Nanobody binding to a bacterial nucleotidyl transferase domain protein

The target was a bacterial protein containing a polymerase nucleotidyl transferase domain. Its binding site combined strands, neighbouring helices and the C-terminal tail of the chain shown.

Target sequence: MVNFADIQKVARRLGDAAQAESVILFGSYARGNSTQNSDVDFLVIAPSKLPRFKRSRELYQLFKPYFFGMDILVYTPEEVKQDSSNPLSFVASIIKEGKVVYAQGI

Starting nanobody: QLQLVESGGGLVQAGGSMRLSCAASGSFSNDVAGWHRQAPGKQRELVAAIFSGGTRYDDSVKGRFTISRDNTKNTVYLQMNSLKVEDTAVYYCARVTFENGTLKRYWGQGTQVTVSS

Here is the predicted structure of the unmutated complex.
């Protein structure tokens, strides 16, 4: 099981590398029902000029070789605001039930 | 508009202790809170932050300062022990939360902490 101290270290590196507004832990680790086979799910909210499907590639490269499995999603602040207008959206659920593990400037 | 009110500052001798409080007028569920300070002639700097799953401290205060929160009182605390003259500053509470999908930051007005030798 991945401990929260390591999750925090990864979140810090993700946030710094992406110049992120915030990083949110979601999924089984945020809910507290993770198993040994669970990946750690991160939503990185950061500016980007890239198409969404290309944004996380460089972030994954920071952690090679991996010490634990992780899923990294990168949304822009504008996309998060737009998607959050629907409270049933995937992003809205992440913000509601996730844990903020990095915030720029704080 | 959410408001933050710091209290607990004042004058203390070096080696002493002091506790700062930051009360919020609204609920800050699952938000991030922190304490910053600004010494005369210096830039404002992060001192301590508390996240949903942990805390972070500036190296200059590790082992001496402790950030904590009481969600039932909607209040964040900074316990400052073994105070040094270098800790003299205006201390500001900051809180960060999502509002309508946007990350919003709120600041308090600041409270003076003065450490005398």
């Amino acid at each position: 099981m991945v401990n929260f101290a390591d999750i925090q270290k990864v979140a810090r590196r993700l946030g710094d590398a992406a110049q992120a507004e915030s990083v949110i832990l979601f999924g089984s680790y945020a809910r507290g029902n993770s198993t040994q086979n669970s990946d750690v799910d991160f939503l990185v909210i950061a500016p980007s000029k890239l198409p969404r499907f290309k944004r996380s590639r460089e972030l994954y490269q920071l952690f090679k070789p991996y010490f634990f499995g992780m899923d990294i999603l990168v949304y822009t602040p504008e996309e998060v605001k737009q998607d959050s207008s629907n409270p049933l959206s995937f992003v809205a659920s992440i913000i509601k039930e996730g844990k903020v593990v990095y915030a720029q400037g704080i | 508009q959410l408001q933050l009110v710091e209290s607990g500052g004042g004058l203390v001798q070096a080696g002493g202790s002091m506790r700062l409080s930051c009360a919020a007028s609204g609920s800050f569920s699952n938000d991030v809170a922190g304490w910053h300070r600004q010494a005369p002639g210096k830039q404002r700097e992060l001192v301590a932050a508390i996240f949903s799953g942990g805390t972070r401290y500036d190296d200059s205060v590790k082992g001496r300062f402790t950030i904590s929160r009481d969600n039932t009182k909607n209040t964040v605390y900074l316990q400052m022990n073994s105070l040094k003259v270098e800790d003299t500053a205006v201390y500001y509470c900051a809180r960060v939360t999502f509002e309508n999908g946007t990350l919003k930051r709120y600041w308090g007005q600041g409270t003076q902490v003065t450490v005398s030798s």

All structures and binding outcomes here were predicted by computation, and none was measured. Numbering runs sequentially along each chain and follows no antibody scheme.

At the start, binder Val32, Leu46 and Val96 gathered around target Ile106. In CDR2, Phe51 lay against target Val101 and Tyr102, and Arg56 against target Arg12. In CDR3, Phe98 occupied a hydrophobic patch and Leu103 rested on target Glu21. Each mutant was built from and compared with the baseline, the best design up to that point.

1. The p.Leu103Lys variant was predicted to bind far worse. Leucine had rested against target Glu21, and with lysine the nanobody could not be placed reliably. A positive charge might seem suited to a glutamate, but this position apparently depended more on leucine's shape and nonpolar surface.

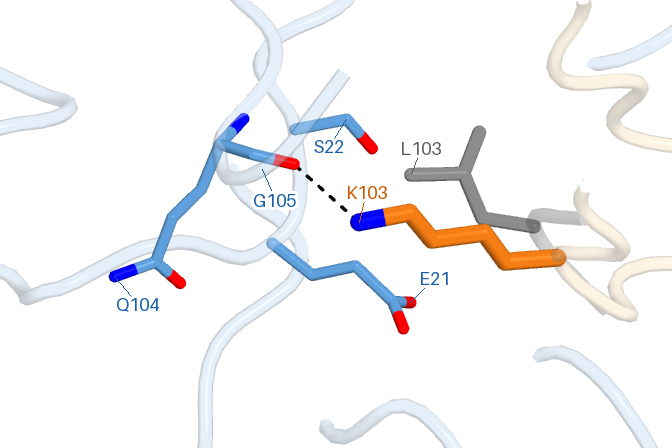
The p.Leu103Lys mutation, with the old side chain gray, the new one orange, and target Glu21, Ser22, Gln104 and Gly105 blue. Only one of the repeated predictions is pictured each time, with dashes for its possible hydrogen bonds; the text counts only contacts that most of the models share.

2. The p.Arg56Met mutation was worth a look because it impaired predicted binding. Despite their like charges, arginine had lain against target Arg12, while hydrogen bonding to the backbone of target Ile106. Methionine kept the first contact but lost the bond, which may have outweighed any relief from repulsion.

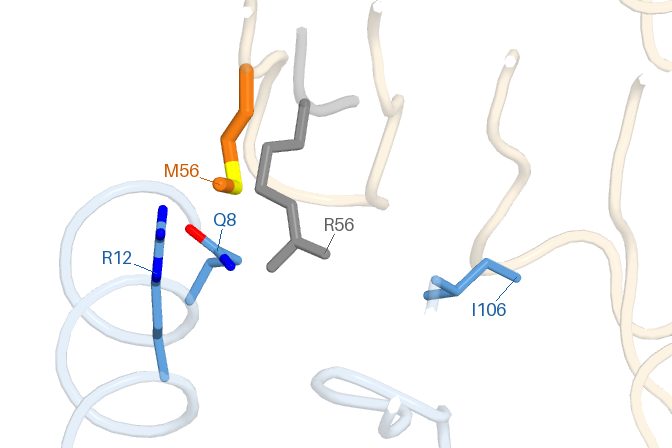
The p.Arg56Met mutation beside target Gln8, Arg12 and Ile106.

3. When p.Gly53Tyr and p.Gly101Pro were introduced, the modelled complex was much weaker. Gly53 in CDR2 had grazed target Phe4, and Gly101 in CDR3 had skimmed target Val80, Lys81 and Ser84. No dependable arrangement emerged for the mutant. Proline may have distorted its loop, but the two effects could not be separated.

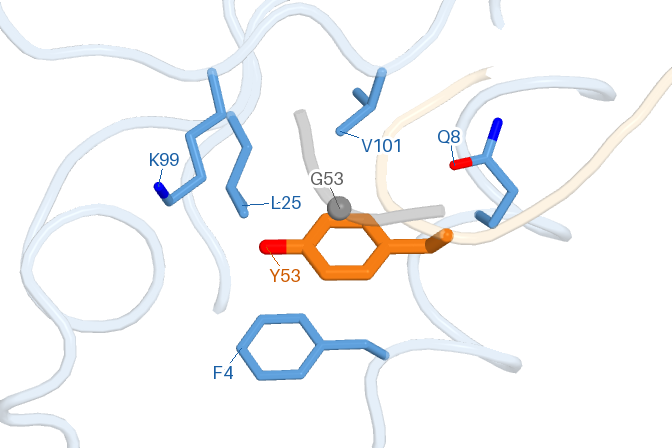
The p.Gly53Tyr mutation with target Phe4, Gln8, Leu25, Lys99 and Val101.

4. The p.Asn100His variant kept about the same predicted affinity. Both side chains at this CDR3 position only brushed target Lys81, so there was probably little to gain or lose.

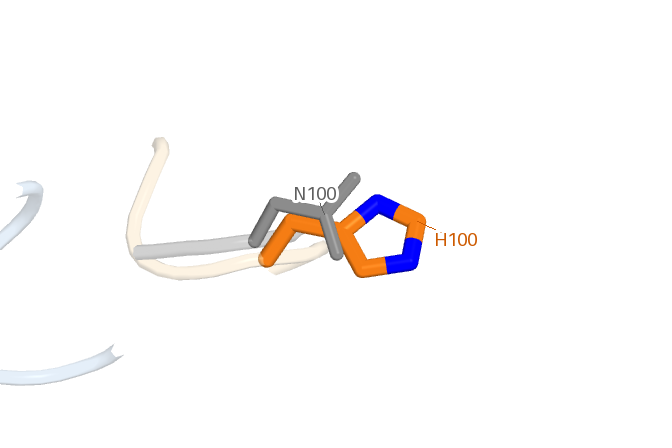
The p.Asn100His mutation, with no target residue near enough to draw.

5. Computed binding after p.Arg56Tyr deteriorated. Tyrosine still leaned on target Arg12, and binder Ala94 gained contact with target Ile106, but the hydrogen bond to the Ile106 backbone disappeared. As with methionine, packing alone seemed a poor substitute for arginine's long reach and polar tip.

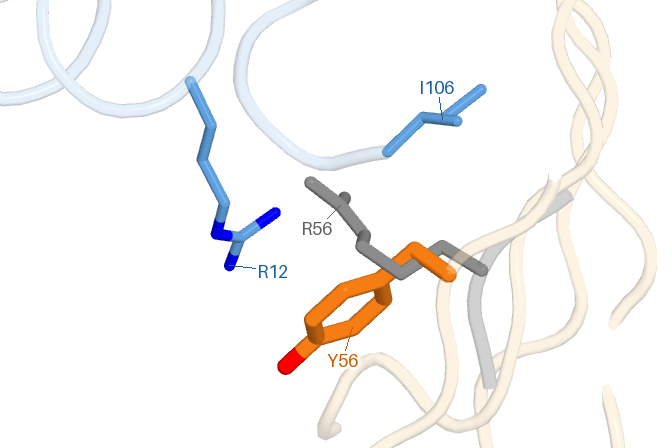
The p.Arg56Tyr mutation beside target Arg12 and Ile106.

6. The p.Leu103Val variant was expected to bind the target worse. The mutant had no trustworthy docked position, so its contacts were unknown. Valine is nonpolar but shorter and branched nearer the backbone, and it may have failed to reproduce leucine's fit against target Glu21.

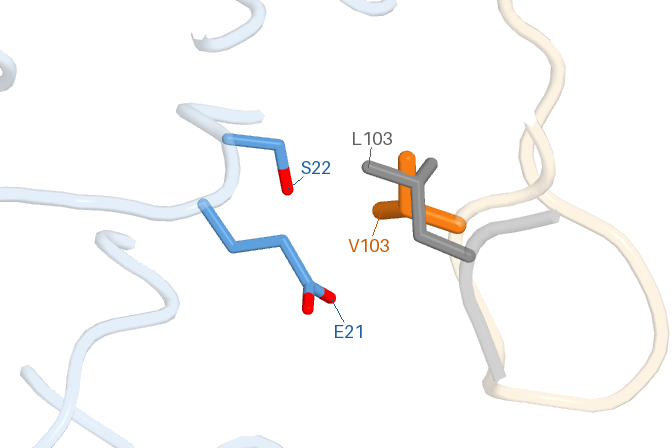
The p.Leu103Val mutation beside target Glu21 and Ser22.

7. The pair p.Ala33Val and p.Phe98Thr was notable for impairing predicted binding. Ala33 in CDR1 had scarcely reached target Ile106, whereas Phe98 had nestled among target Ile24, Ile45, Ile95 and Val100. The mutant's placement was uncertain. Removing a large ring from that hydrophobic patch was a plausible cause, although neither mutation was tested alone.

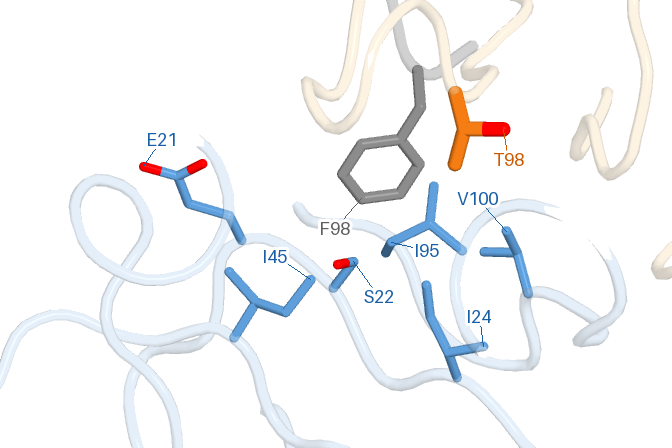
The p.Phe98Thr mutation with target Ile24, Ile45, Ile95 and Val100.

8. When p.Lys104Gln was introduced, the modelled complex was about as tight as before. Neither side chain at this CDR3 position engaged the target consistently. Neighbouring binder Leu103 picked up target Ser22, without evident benefit.

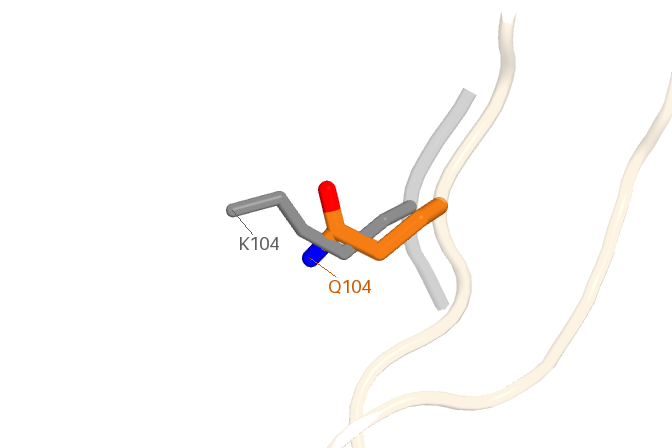
The p.Lys104Gln mutation, with no target residue close enough to show.

9. The p.Gly53Trp variant roughly retained its predicted affinity. Where glycine had hardly met target Phe4, tryptophan spread across target Phe4, Gln8 and Val101. There was evidently room for a large side chain, though the contacts did not explain why filling it brought no gain. The starting design remained the baseline.

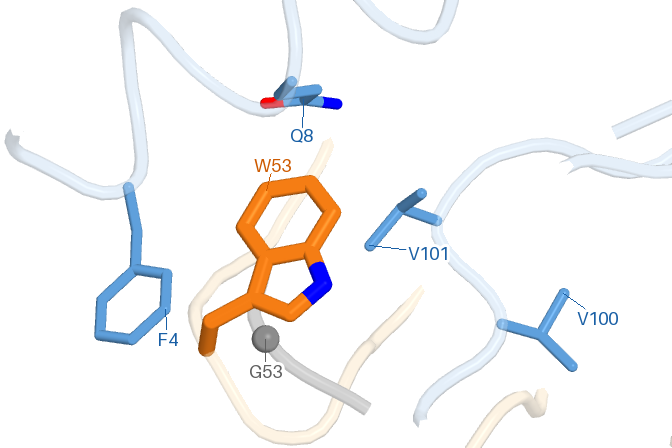
The p.Gly53Trp mutation with target Phe4, Gln8, Val100 and Val101.

10. Predicted binding after p.Gly53Ala and p.Ala94Met improved. Two glancing contacts became firm: Ala53 settled against target Phe4, and Met94 in CDR3 against target Ile106. Binder Phe51 and Arg56 also gained packing against Ile106. Better burial of these nonpolar target residues probably helped, but neither mutation could be credited alone. Both entered the baseline.

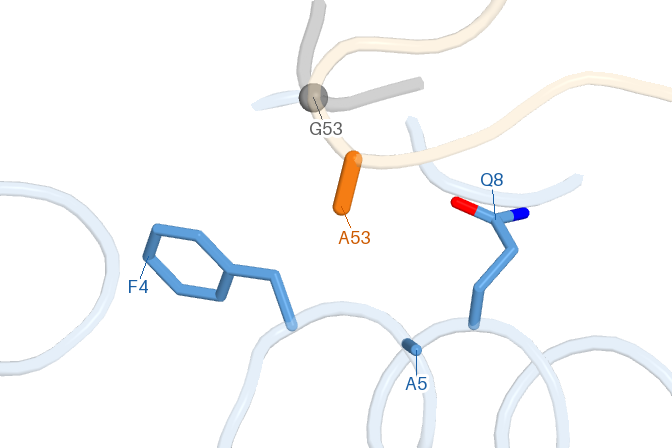
The p.Gly53Ala mutation beside target Phe4, Ala5 and Gln8.

11. The p.Val32Ile variant was predicted to bind about equally well. In the baseline, this CDR1 valine lay on target Val100, and isoleucine reached target Ala103 and Ile106 too. Binder Leu103 gained target Ser22, but binder Phe51 lost target Tyr102 and Ile106. The extra carbon seemed merely to redistribute packing, and valine stayed.

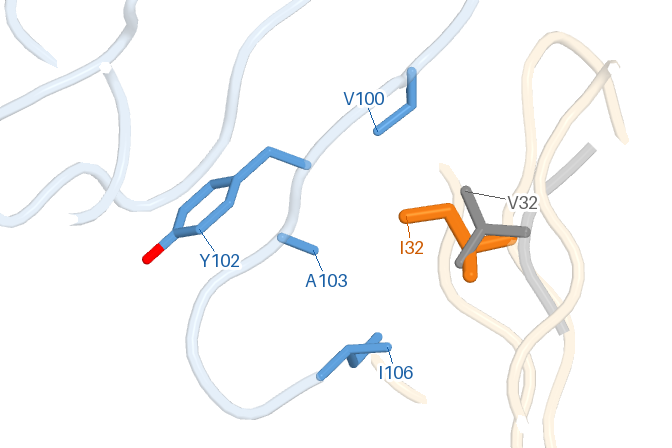
The p.Val32Ile mutation with target Val100, Tyr102, Ala103 and Ile106.

12. The p.Phe98Tyr mutation was worth a look because it improved predicted binding. The ring stayed against target Ile24, Ile45 and Ile95, gave up Val100 and gained Ser22. Tyrosine also formed hydrogen bonds with target Glu21 and Ser22. Its hydroxyl probably suited the polar rim of this otherwise hydrophobic patch, and the mutant became the baseline.

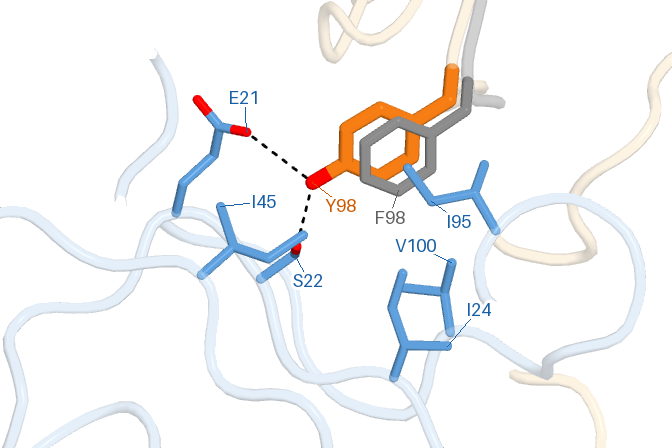
The p.Phe98Tyr mutation with target Glu21, Ser22, Ile24, Ile45, Ile95 and Val100.

13. When p.Ala53Ile was introduced, the modelled complex was tighter. Alanine had reached only target Phe4, while isoleucine also engaged target Ile7, Gln8 and Val101. Binder Val96 regained contact with target Ile106. A branched aliphatic group apparently fitted between helix and strand better than tryptophan's flat ring, which had missed Ile7. This mutation joined the baseline.

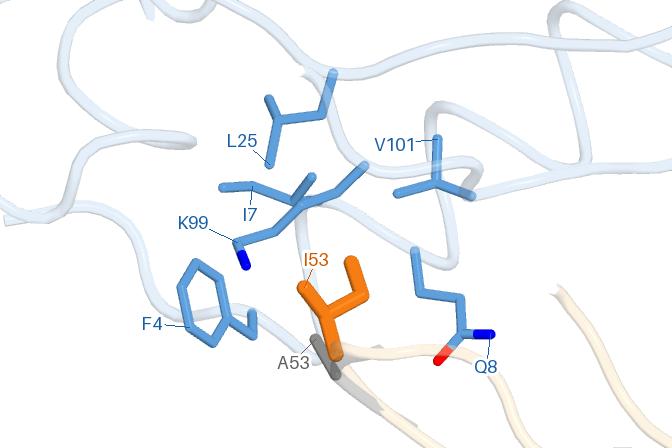
The p.Ala53Ile mutation with target Phe4, Ile7, Gln8 and Val101.

14. The p.Asn100Leu variant kept roughly the baseline's computed affinity. Like asparagine, leucine only skirted target Lys81 and Ser84. Together with the histidine result, this suggested a position too peripheral to matter much.

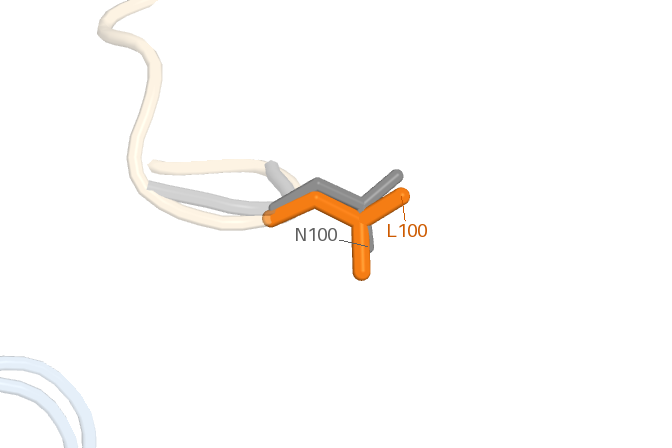
The p.Asn100Leu mutation, with no target residue near enough to appear.

15. Predicted binding after p.Arg56Gly deteriorated. In this baseline, arginine still lay against target Arg12, although its hydrogen bond to target Ile106 was no longer seen. Glycine made no lasting contact. That bond was therefore unlikely to be arginine's only contribution, and lost packing or a looser loop may have mattered here.

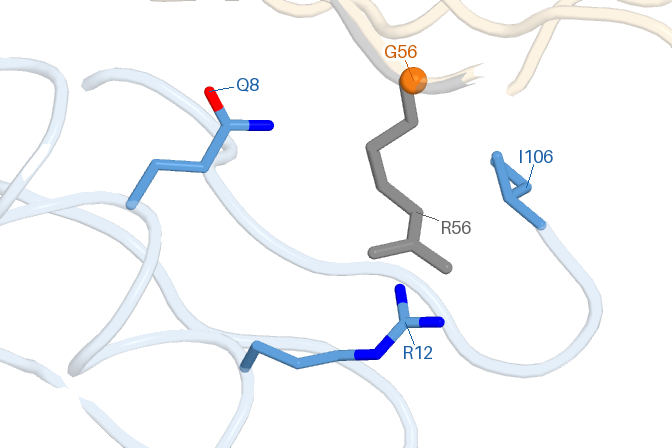
The p.Arg56Gly mutation with target Gln8, Arg12 and Ile106.

16. The variant with p.Ile53Tyr and p.Tyr98Ser was expected to bind far worse. It could not be positioned with confidence. It replaced both the isoleucine fitted near target Phe4 and the ring that linked target Ile45 and Ile95 with Glu21 and Ser22. Serine has a hydroxyl but was probably too short for that role, though either mutation could have caused the loss.

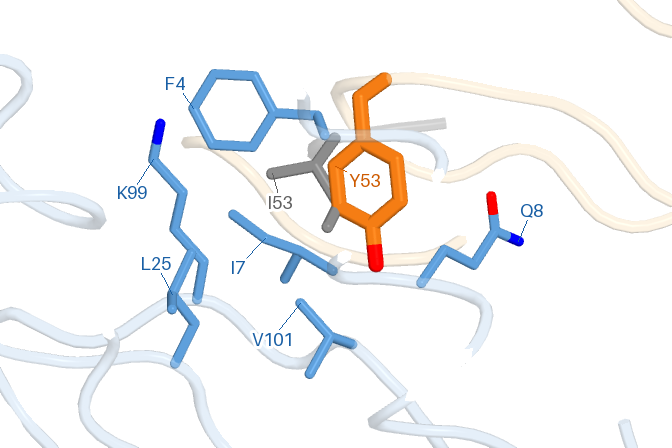
The p.Ile53Tyr mutation with target Phe4, Ile7, Gln8 and Val101.

17. The pair p.Gly54Met and p.Gly101His was notable for severely impairing predicted binding. Both glycines had made only faint contact. Met54 now pressed on target Ala5 and Gln8, while His101 lay against target Ser84 and hydrogen bonded to its backbone. However, binder Ile53 lost target Ile7 and Gln8, and binder Val96 lost target Ile106. One or both new side chains may have displaced more valuable packing.

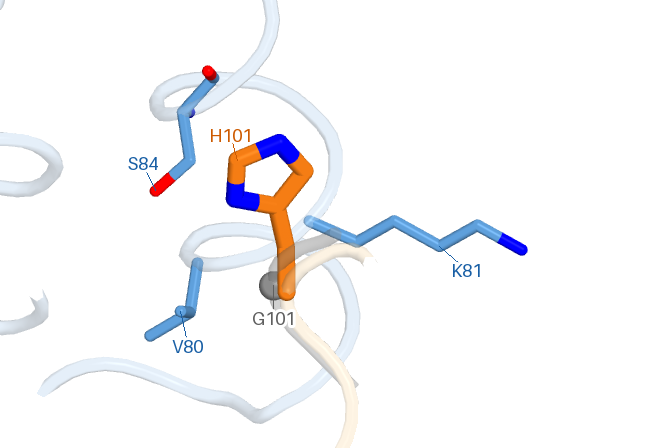
The p.Gly101His mutation beside target Val80, Lys81 and Ser84.

The best design overall was mutant 13, carrying p.Gly53Ile, p.Ala94Met and p.Phe98Tyr relative to the start. It was predicted to bind far better than the starting nanobody, with a confidently modelled interface.

Final nanobody: QLQLVESGGGLVQAGGSMRLSCAASGSFSNDVAGWHRQAPGKQRELVAAIFSIGTRYDDSVKGRFTISRDNTKNTVYLQMNSLKVEDTAVYYCMRVTYENGTLKRYWGQGTQVTVSS

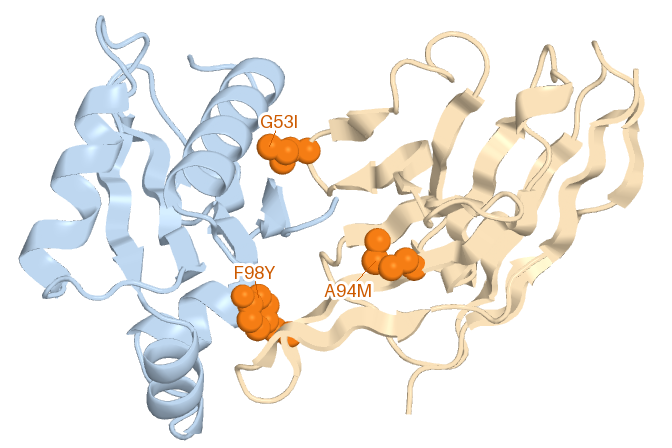
The whole final complex, with the target pale blue, the binder pale orange and the side chains that differ from the start as orange spheres.

The predictions favored a binder that covered three nonpolar areas of this target. Binder position 53 did best with a branched aliphatic isoleucine against target Phe4, Ile7 and Val101. Position 98 did best with tyrosine, its ring on target Ile45 and Ile95 and its hydroxyl available to Glu21 and Ser22. Target Ile106 was enclosed by the binder's hydrophobic Val32, Leu46, Phe51, Val96 and Met94, although the methionine was never tested alone.

The predictions also favored keeping binder Leu103 and Arg56, even where charge matching suggested otherwise, while positions 100 and 104 were indifferent to the changes tried. They argued against small polar residues at 98 and against replacing Gly54 or Gly101, though these warnings came only from double mutants. Added contacts tended to pay off when they left the surrounding packing largely intact.